The target is a bacterial antitoxin. The site considered here is mostly helical, with aromatic and aliphatic side chains set among many acidic ones, and the binder is a nanobody of 118 residues. None of these nanobodies has been made or assayed, so every structure and every effect on binding is a prediction.

Target sequence: MAEVTIKIPDDIKDILGEINEMIYVEAVKEIARKKITYVQRRLKEMRKKIAIYEAKYGKSYGEFSQNVPDTLKGHDDWIEWSYLVDIADELAKKIEKLRFLIG

Starting nanobody: EVQLVESGGGLVQPGGSLRLSCAASGYTVSRNANGWYRQAPGKGREFVAAINRRGNTLYADSVKGRFTISRDNSKNTVYLQMNSLRAEDTAVYYCAAYIVYPEPRFYWGQGTQVTVSS

Predicted starting complex, target first:
Amino acid sequence: MAEVTIKIPDDIKDILGEINEMIYVEAVKEIARKKITYVQRRLKEMRKKIAIYEAKYGKSYGEFSQNVPDTLKGHDDWIEWSYLVDIADELAKKIEKLRFLIG
Amino acid sequence: EVQLVESGGGLVQPGGSLRLSCAASGYTVSRNANGWYRQAPGKGREFVAAINRRGNTLYADSVKGRFTISRDNSKNTVYLQMNSLRAEDTAVYYCAAYIVYPEPRFYWGQGTQVTVSS
């Protein structure tokens, strides 16, 4: 069990003395639940854009990046697709961390 | 405001070398994708090289083995080392950034002239 210290307003100090330690844990969990919903929506949006590229080229990003077409369109698509994959990976990892906080 | 300022262009003989610099402001180079494009007078814009957030690079076939894109994150600057220059490399070279926020879009510098002539 880890401890944290917070400052509280003097005028609510007596009321907080009646509240058990678990209220702060539940507050963190509630914030994490709201954050997960937002991050999941963003991840879904990124995966939709990735799927458009997968359909366009008929391959995964990993396969595409090994032999990118030597055209302006292919190069521009590599730039965008690589960014989308990177962001989706970051968002998936963030969800995993937030789920751990919820328990 | 995003700004990209190229420098390092000039006149060089075939077989020579130049190093282009792109000083970036208004965004972080290491968090975005950056690239170099070129355009000869009266022709369409051509891709040269790009470097993504993870540092992976991509080159046009016409410059592979001769050009190297790099970045210095502490200076927020992107470079293009151009070796073994040929007459067909003559163009205005543009620094580009691909930035996602608030929405995905390319940003462009003003360009720097590279002329390869004997």

Residues are numbered sequentially along each chain, not by an antibody scheme. The site centers on the target's helical stretch from H75 to E90, together with Y61, S65 and the loop residues V68 and D70. Each variant is compared with the parent sequence, meaning the best design up to that point.

## Variant 1

The swaps are R to K at position 53, in CDR2, and Y to F at position 101, in CDR3. Binder R53 rests on target Y83 and forms salt bridges with D86 and E90, while Y101 hydrogen-bonds to target R42.

Predicted affinity falls. K53 still touches D86 but pairs only with E90, and F101 has no hydroxyl for R42. Either lost polar link could be responsible.

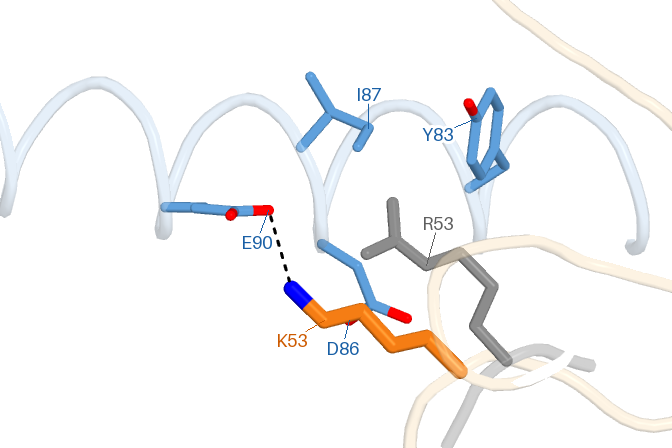
R to K at position 53, with the old side chain gray, the new one orange, and target Y83, D86, I87 and E90 blue. The close-ups each come from a single predicted structure, whose polar contacts are dashed; the description keeps to bonds found in a majority of the models.

## Variant 2

L to F at position 58, in CDR2, comes with Y to N at position 98, in CDR3. L58 lies against target V68, H75 and W78, and Y98 against I79, E80 and Y83.

The calculation strongly disfavors the pair. It finds no reliable placement for the binder, so new contacts cannot be assigned. Losing the broad ring at 98 and crowding position 58 are both plausible causes.

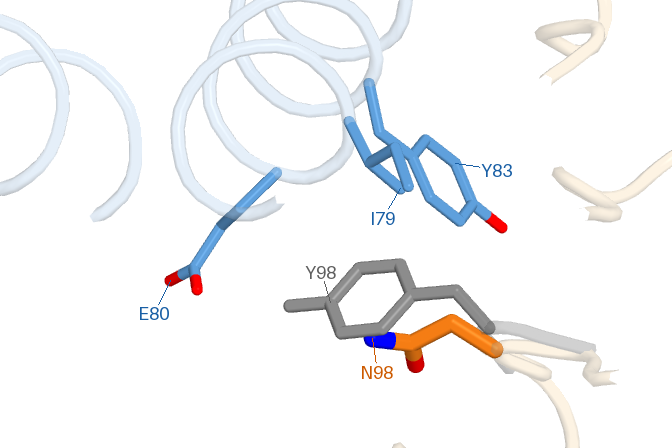
Y to N at position 98, overlaid on the parent's pose beside target I79, E80 and Y83.

## Variant 3

This variant has A to I at position 33, in CDR1, and V to Y at position 100, in CDR3. A33 only grazes target I79, and V100 contacts Y83.

The modelled interaction gets stronger, and both swaps enter the parent sequence. I33 meets target I79 and Y83, while Y100 reaches M46, Y83 and L84 and hydrogen-bonds to K49. The larger side chains probably bury more hydrophobic surface, though their shares cannot be separated.

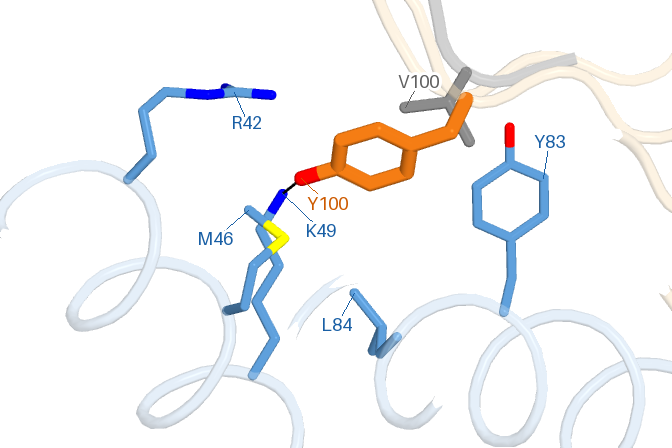
V to Y at position 100, among target R42, M46, K49, Y83 and L84.

## Variant 4

Here I to V at position 33 joins L to F at position 58. I33 touches target I79 and Y83, and L58 touches V68, H75 and W78.

Predicted affinity falls sharply. Both new residues keep the same partners, but binder R53 loses its salt bridge to target D86, and binder D61 its backbone hydrogen bond to D70. The bulkier phenylalanine may nudge the binder out of register.

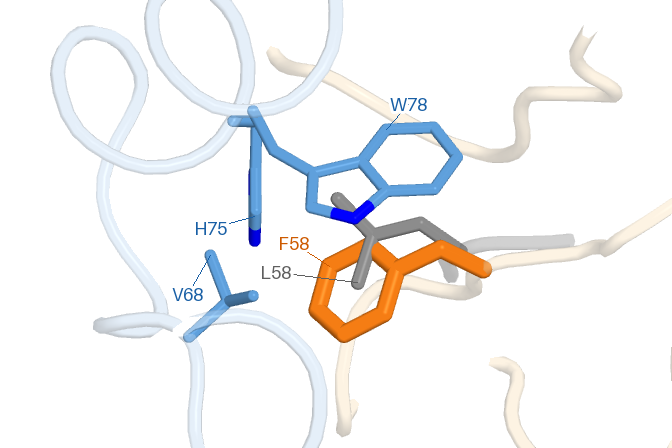
L to F at position 58, beside target V68, H75 and W78.

## Variant 5

The swaps are I to Y at position 33 and Y to Q at position 100. I33 sits on target I79 and Y83, while Y100 spans M46, Y83 and L84 and bonds to K49.

Together they are predicted to destabilize the complex greatly. No dependable binding geometry emerges, so crowding at 33 or lost aromatic surface at 100 remains conjecture.

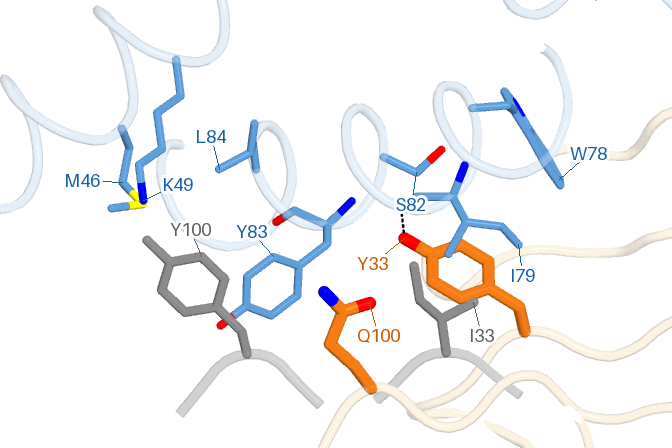
I to Y at position 33 and Y to Q at position 100, with target residues including M46, K49, I79 and Y83.

## Variant 6

L to V at position 58 is paired with F to R at position 106, in CDR3. L58 contacts target V68, H75 and W78, and F106 leans on I79.

The calculation favors this variant, which becomes the parent sequence. V58 keeps V68 and W78, and R106 forms a salt bridge with target D76. Binder Y37 lets go of target L72 and D76, but hydrogen bonds appear from binder N52 to Y61 and from Y98 to E80. The gain may reflect this resettling as much as either side chain.

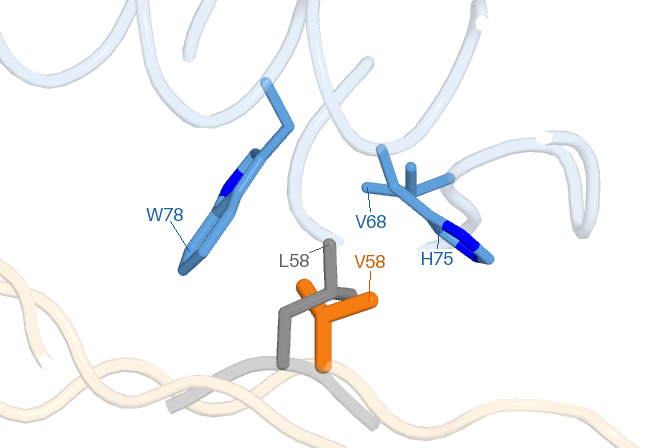
L to V at position 58, near target V68, H75 and W78.

## Variant 7

Next come A to M at position 50, in CDR2, and P to A at position 104, in CDR3. A50 touches target W78, and P104 touches Y83.

The modelled interaction gets much weaker. M50 reaches target H75, W78 and I79, but A104 makes no lasting contact, and binder Y98 loses its links to E80 and Y83. Proline restricts the backbone, so its removal may loosen CDR3, although neither swap is tested alone.

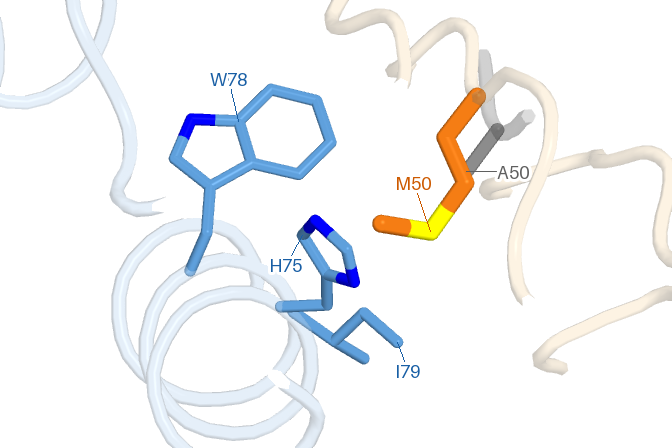
A to M at position 50, with target H75, W78 and I79.

## Variant 8

I to Y at position 51, in CDR2, accompanies Y to Q at position 100. I51 scarcely reaches target W78. In the current parent sequence, Y100 lies against Y83 and D86 and hydrogen-bonds to the latter.

These swaps are expected to reduce affinity substantially. Y51 finds no stable partner, and Q100 touches target Y83 and I87 without bonding to D86. That loss is a likely contributor, and the bulky Y51 might also disturb the nanobody itself.

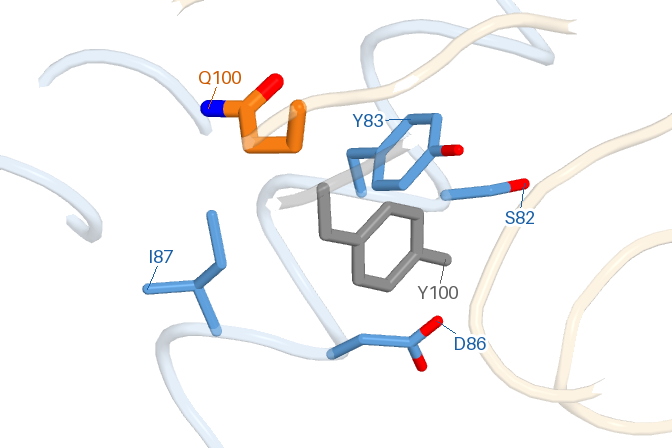
Y to Q at position 100, near target S82, Y83, D86 and I87.

## Variant 9

The swaps are R to L at position 54, in CDR2, and Y to F at position 98. R54 forms a salt bridge with target D86, while Y98 covers I79 and Y83 and hydrogen-bonds to E80.

Predicted affinity drops steeply. L54 only brushes D86, and F98 retains just I79. Each swap removes a partner for a carboxylate, which is probably costly on so acidic a surface.

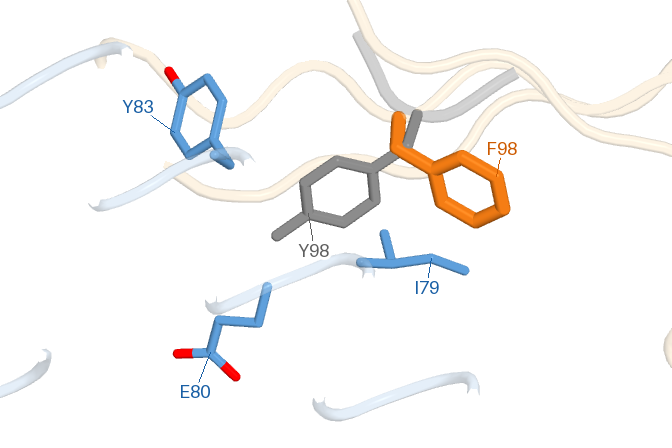
Y to F at position 98, beside target I79, E80 and Y83.

## Variant 10

This variant combines N to T at position 56, in CDR2, with Y to P at position 100. N56 lightly touches target Y61 and W78, and Y100 engages Y83 and D86.

It is heavily disfavored by the calculation. T56 settles on W78 and P100 keeps Y83, but the bond to D86 goes, as does the one from binder Y98 to E80. Proline offers no hydrogen-bond donor and may distort the loop here.

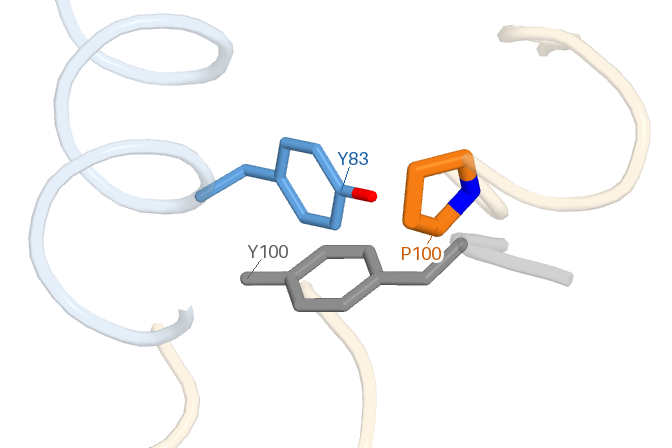
Y to P at position 100 beside target Y83, with the old binder overlaid on the new pose.

## Variant 11

Both swaps lie in CDR2: N to M at position 52 and V to F at position 58. N52 hydrogen-bonds to target Y61 and S82 and touches W78, and V58 contacts V68 and W78.

The complex is predicted to be far less stable. The binder shifts, leaving M52 against I79 and S82 without those hydrogen bonds and F58 against W78 alone. Binder D61 also leaves target D70. Phenylalanine at 58 again accompanies a large loss, suggesting limited room.

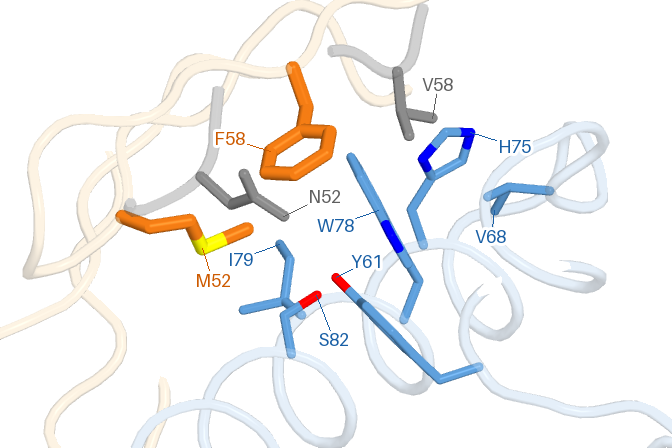
N to M at position 52 and V to F at position 58, with target residues including Y61, V68, W78 and S82.

## Variant 12

Y to W at position 98 comes with Y to R at position 100. Both tyrosines touch target Y83. Y98 also covers I79 and bonds to E80, while Y100 bonds to D86.

The modelled interaction weakens greatly. W98 keeps I79 and Y83, adding a backbone hydrogen bond with Y83, and R100 lies along Y83 and I87. These contacts apparently cannot replace the lost bonds to E80 and D86, or that from binder Y101 to E90.

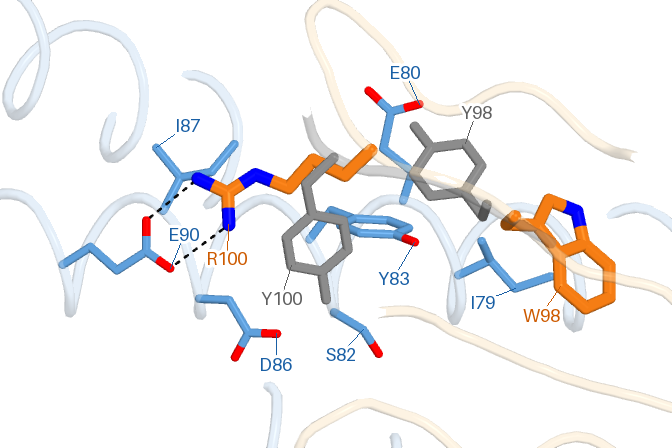
Y to W at position 98 and Y to R at position 100, with target residues including I79, E80, Y83 and D86.

## Variant 13

Here R to N at position 53 joins Y to R at position 100. R53 touches target D86 and pairs with E90, and Y100 contacts Y83 and D86.

A large fall in predicted affinity follows. N53 hydrogen-bonds to D86, and R100 touches Y83 and forms a salt bridge with E80. However, binder Y98 loses its bond to E80, and positions 53 and 101 both lose E90. The new charge pair seems worth less than the links given up.

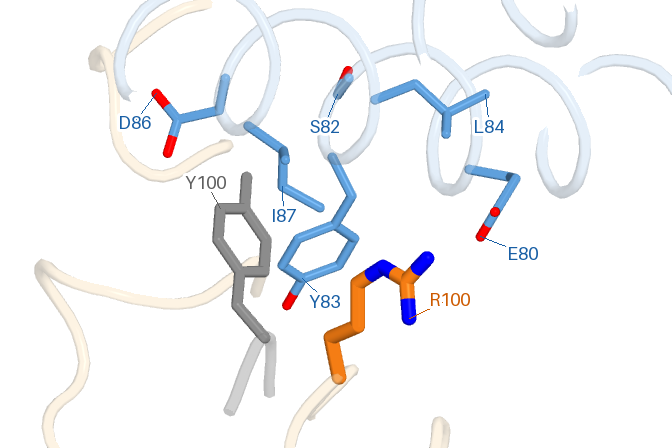
Y to R at position 100, with target residues including E80, Y83 and D86.

## Variant 14

The swaps are I to V at position 51 and P to D at position 104. I51 grazes target W78, and P104 rests on Y83.

The calculation strongly disfavors them. V51 behaves much like isoleucine, but D104 has no persistent contact, and binder Y101 loses target I87 and E90. Position 104 is the likelier cause, since aspartate both frees the backbone and brings negative charge toward an acidic site.

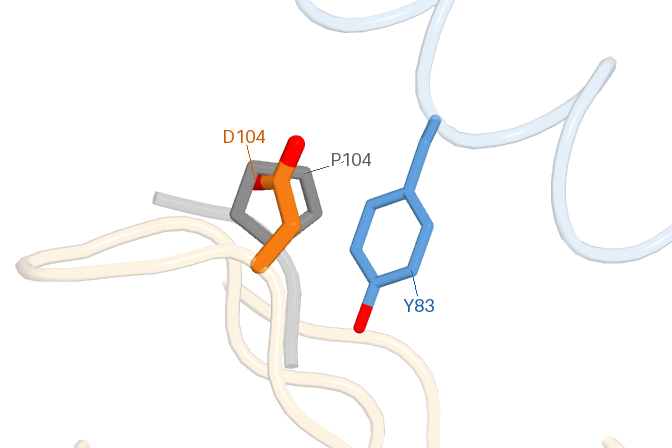
P to D at position 104, near target Y83.

## Variant 15

Y to F at position 100 is combined with Y to T at position 101. Y100 touches target Y83 and bonds to D86, while Y101 touches I87 and bonds to E90.

The pair is expected to reduce affinity. F100 lies against I79, E80 and Y83, T101 hardly reaches Y83, and both hydrogen bonds vanish. The loss is milder than with the other replacements of Y100, perhaps because an aromatic ring remains.

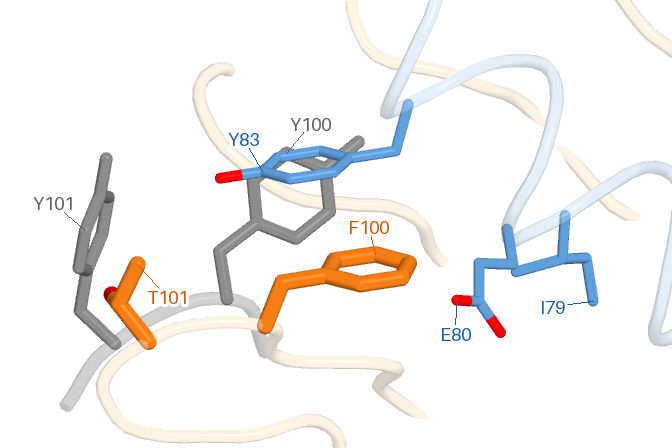
Y to F at position 100 and Y to T at position 101 near target I79, E80 and Y83, with the old binder overlaid on the new pose.

## Variant 16

This variant carries R to L at position 53 and Y to G at position 101. Both old residues engage target E90, with R53 also touching D86 and Y101 touching I87.

Predicted affinity is much lower. L53 still lies against D86, G101 only skims Y83, and neither holds E90. Losing those partners for the glutamate probably matters, and glycine may also make CDR3 floppier.

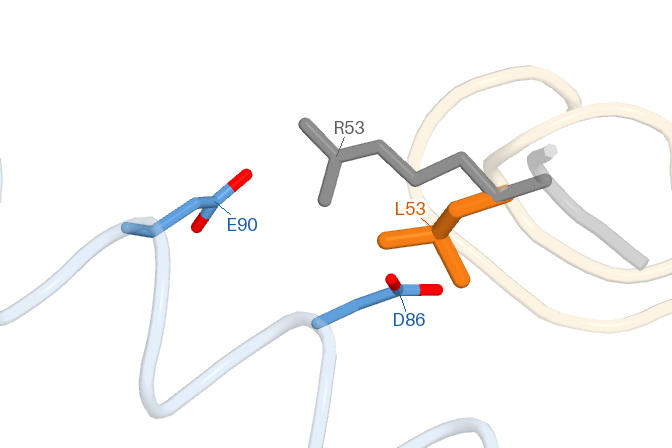
R to L at position 53, beside target D86 and E90.

## Variant 17

R to K at position 53 accompanies Y to E at position 100. R53 contacts target D86 and E90, and Y100 sits on Y83 while bonding to D86.

The swaps are predicted to destabilize the complex severely. K53 preserves the arginine's contacts, but E100, though still on Y83, puts a negative charge beside D86. Binder Y98 and Y101 lose their hydrogen bonds too, consistent with repulsion unsettling the loop.

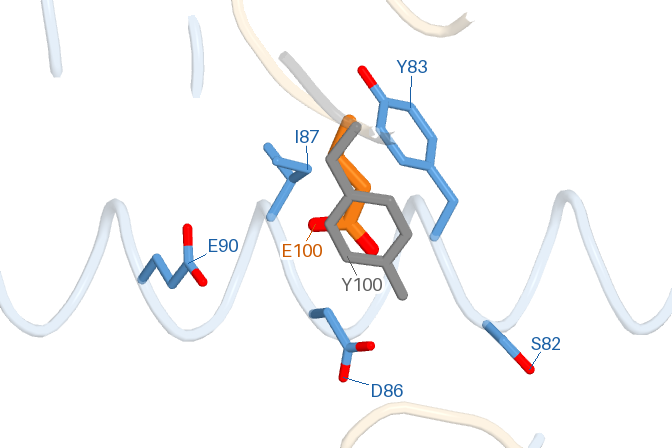
Y to E at position 100, among target S82, Y83, D86, I87 and E90.

## Variant 18

The swaps are A to M at position 50 and R to F at position 106. A50 touches target W78, and R106 pairs with D76.

Predicted affinity rises, and this becomes the parent sequence. M50 spans target W78 and I79, the restored F106 returns to I79, and binder R54 gains contact with V85. Fuller hydrophobic cover apparently outweighs the salt bridge. Since M50 is accommodated here, the loss in variant 7 more likely stems from removing P104.

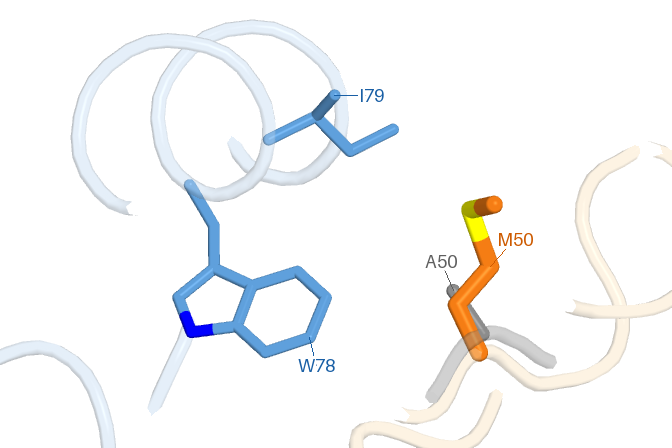
A to M at position 50, against target W78 and I79.

## Variant 19

R to K at position 53 comes with P to D at position 104. R53 touches target D86 and pairs with E90, and P104 lies on Y83.

The modelled interaction gets far weaker. K53 keeps the same partners, but D104 holds none, and binder R31 and Y101 lose their links to E90. As in variant 14, a looser, more acidic CDR3 is a reasonable explanation.

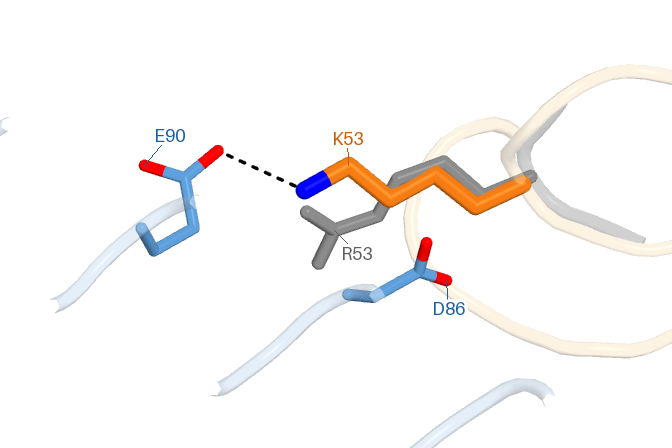
R to K at position 53, next to target D86 and E90.

## What the predictions favor

The best design is variant 18, whose predicted affinity is far above that of the start. It carries A to I at position 33, A to M at position 50, L to V at position 58 and V to Y at position 100.

Final nanobody: EVQLVESGGGLVQPGGSLRLSCAASGYTVSRNINGWYRQAPGKGREFVAMINRRGNTVYADSVKGRFTISRDNSKNTVYLQMNSLRAEDTAVYYCAAYIYYPEPRFYWGQGTQVTVSS

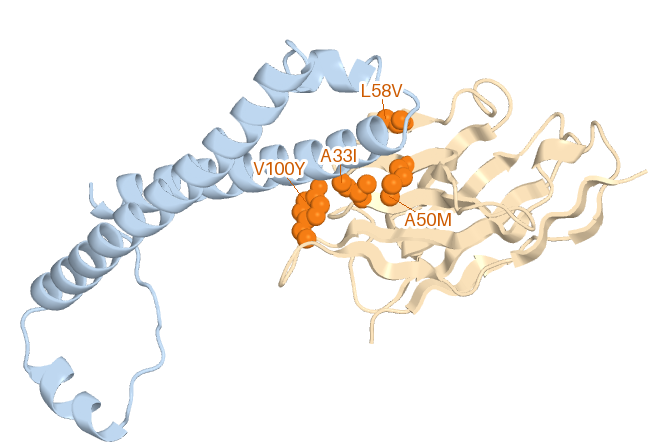
The final complex, with the target pale blue, the binder pale orange, and side chains that differ from the start as orange spheres.

The predictions favor hydrophobic cover over target V68, W78 and I79, supplied by binder I33, M50, F106 and a compact V58. Framework F47 adds contact with target H75. In CDR3, they favor tyrosines at 98, 100 and 101, whose rings cover target I79, Y83 and I87 while their hydroxyls can bond to E80, D86 and E90. Proline at 104 touches Y83 and probably steadies this loop.

Around that core, the favored design uses arginines at 31, 53 and 54 to meet the target's acidic D86, D89 and E90, and asparagine at 52 to hydrogen-bond with Y61 and S82. Because the swaps come in pairs, single-position lessons are inferences. With that caution, the calculations argue against phenylalanine at 58, acidic residues at 100 or 104, replacing R53 or P104, and giving up the tyrosine hydroxyls that serve the target's carboxylates.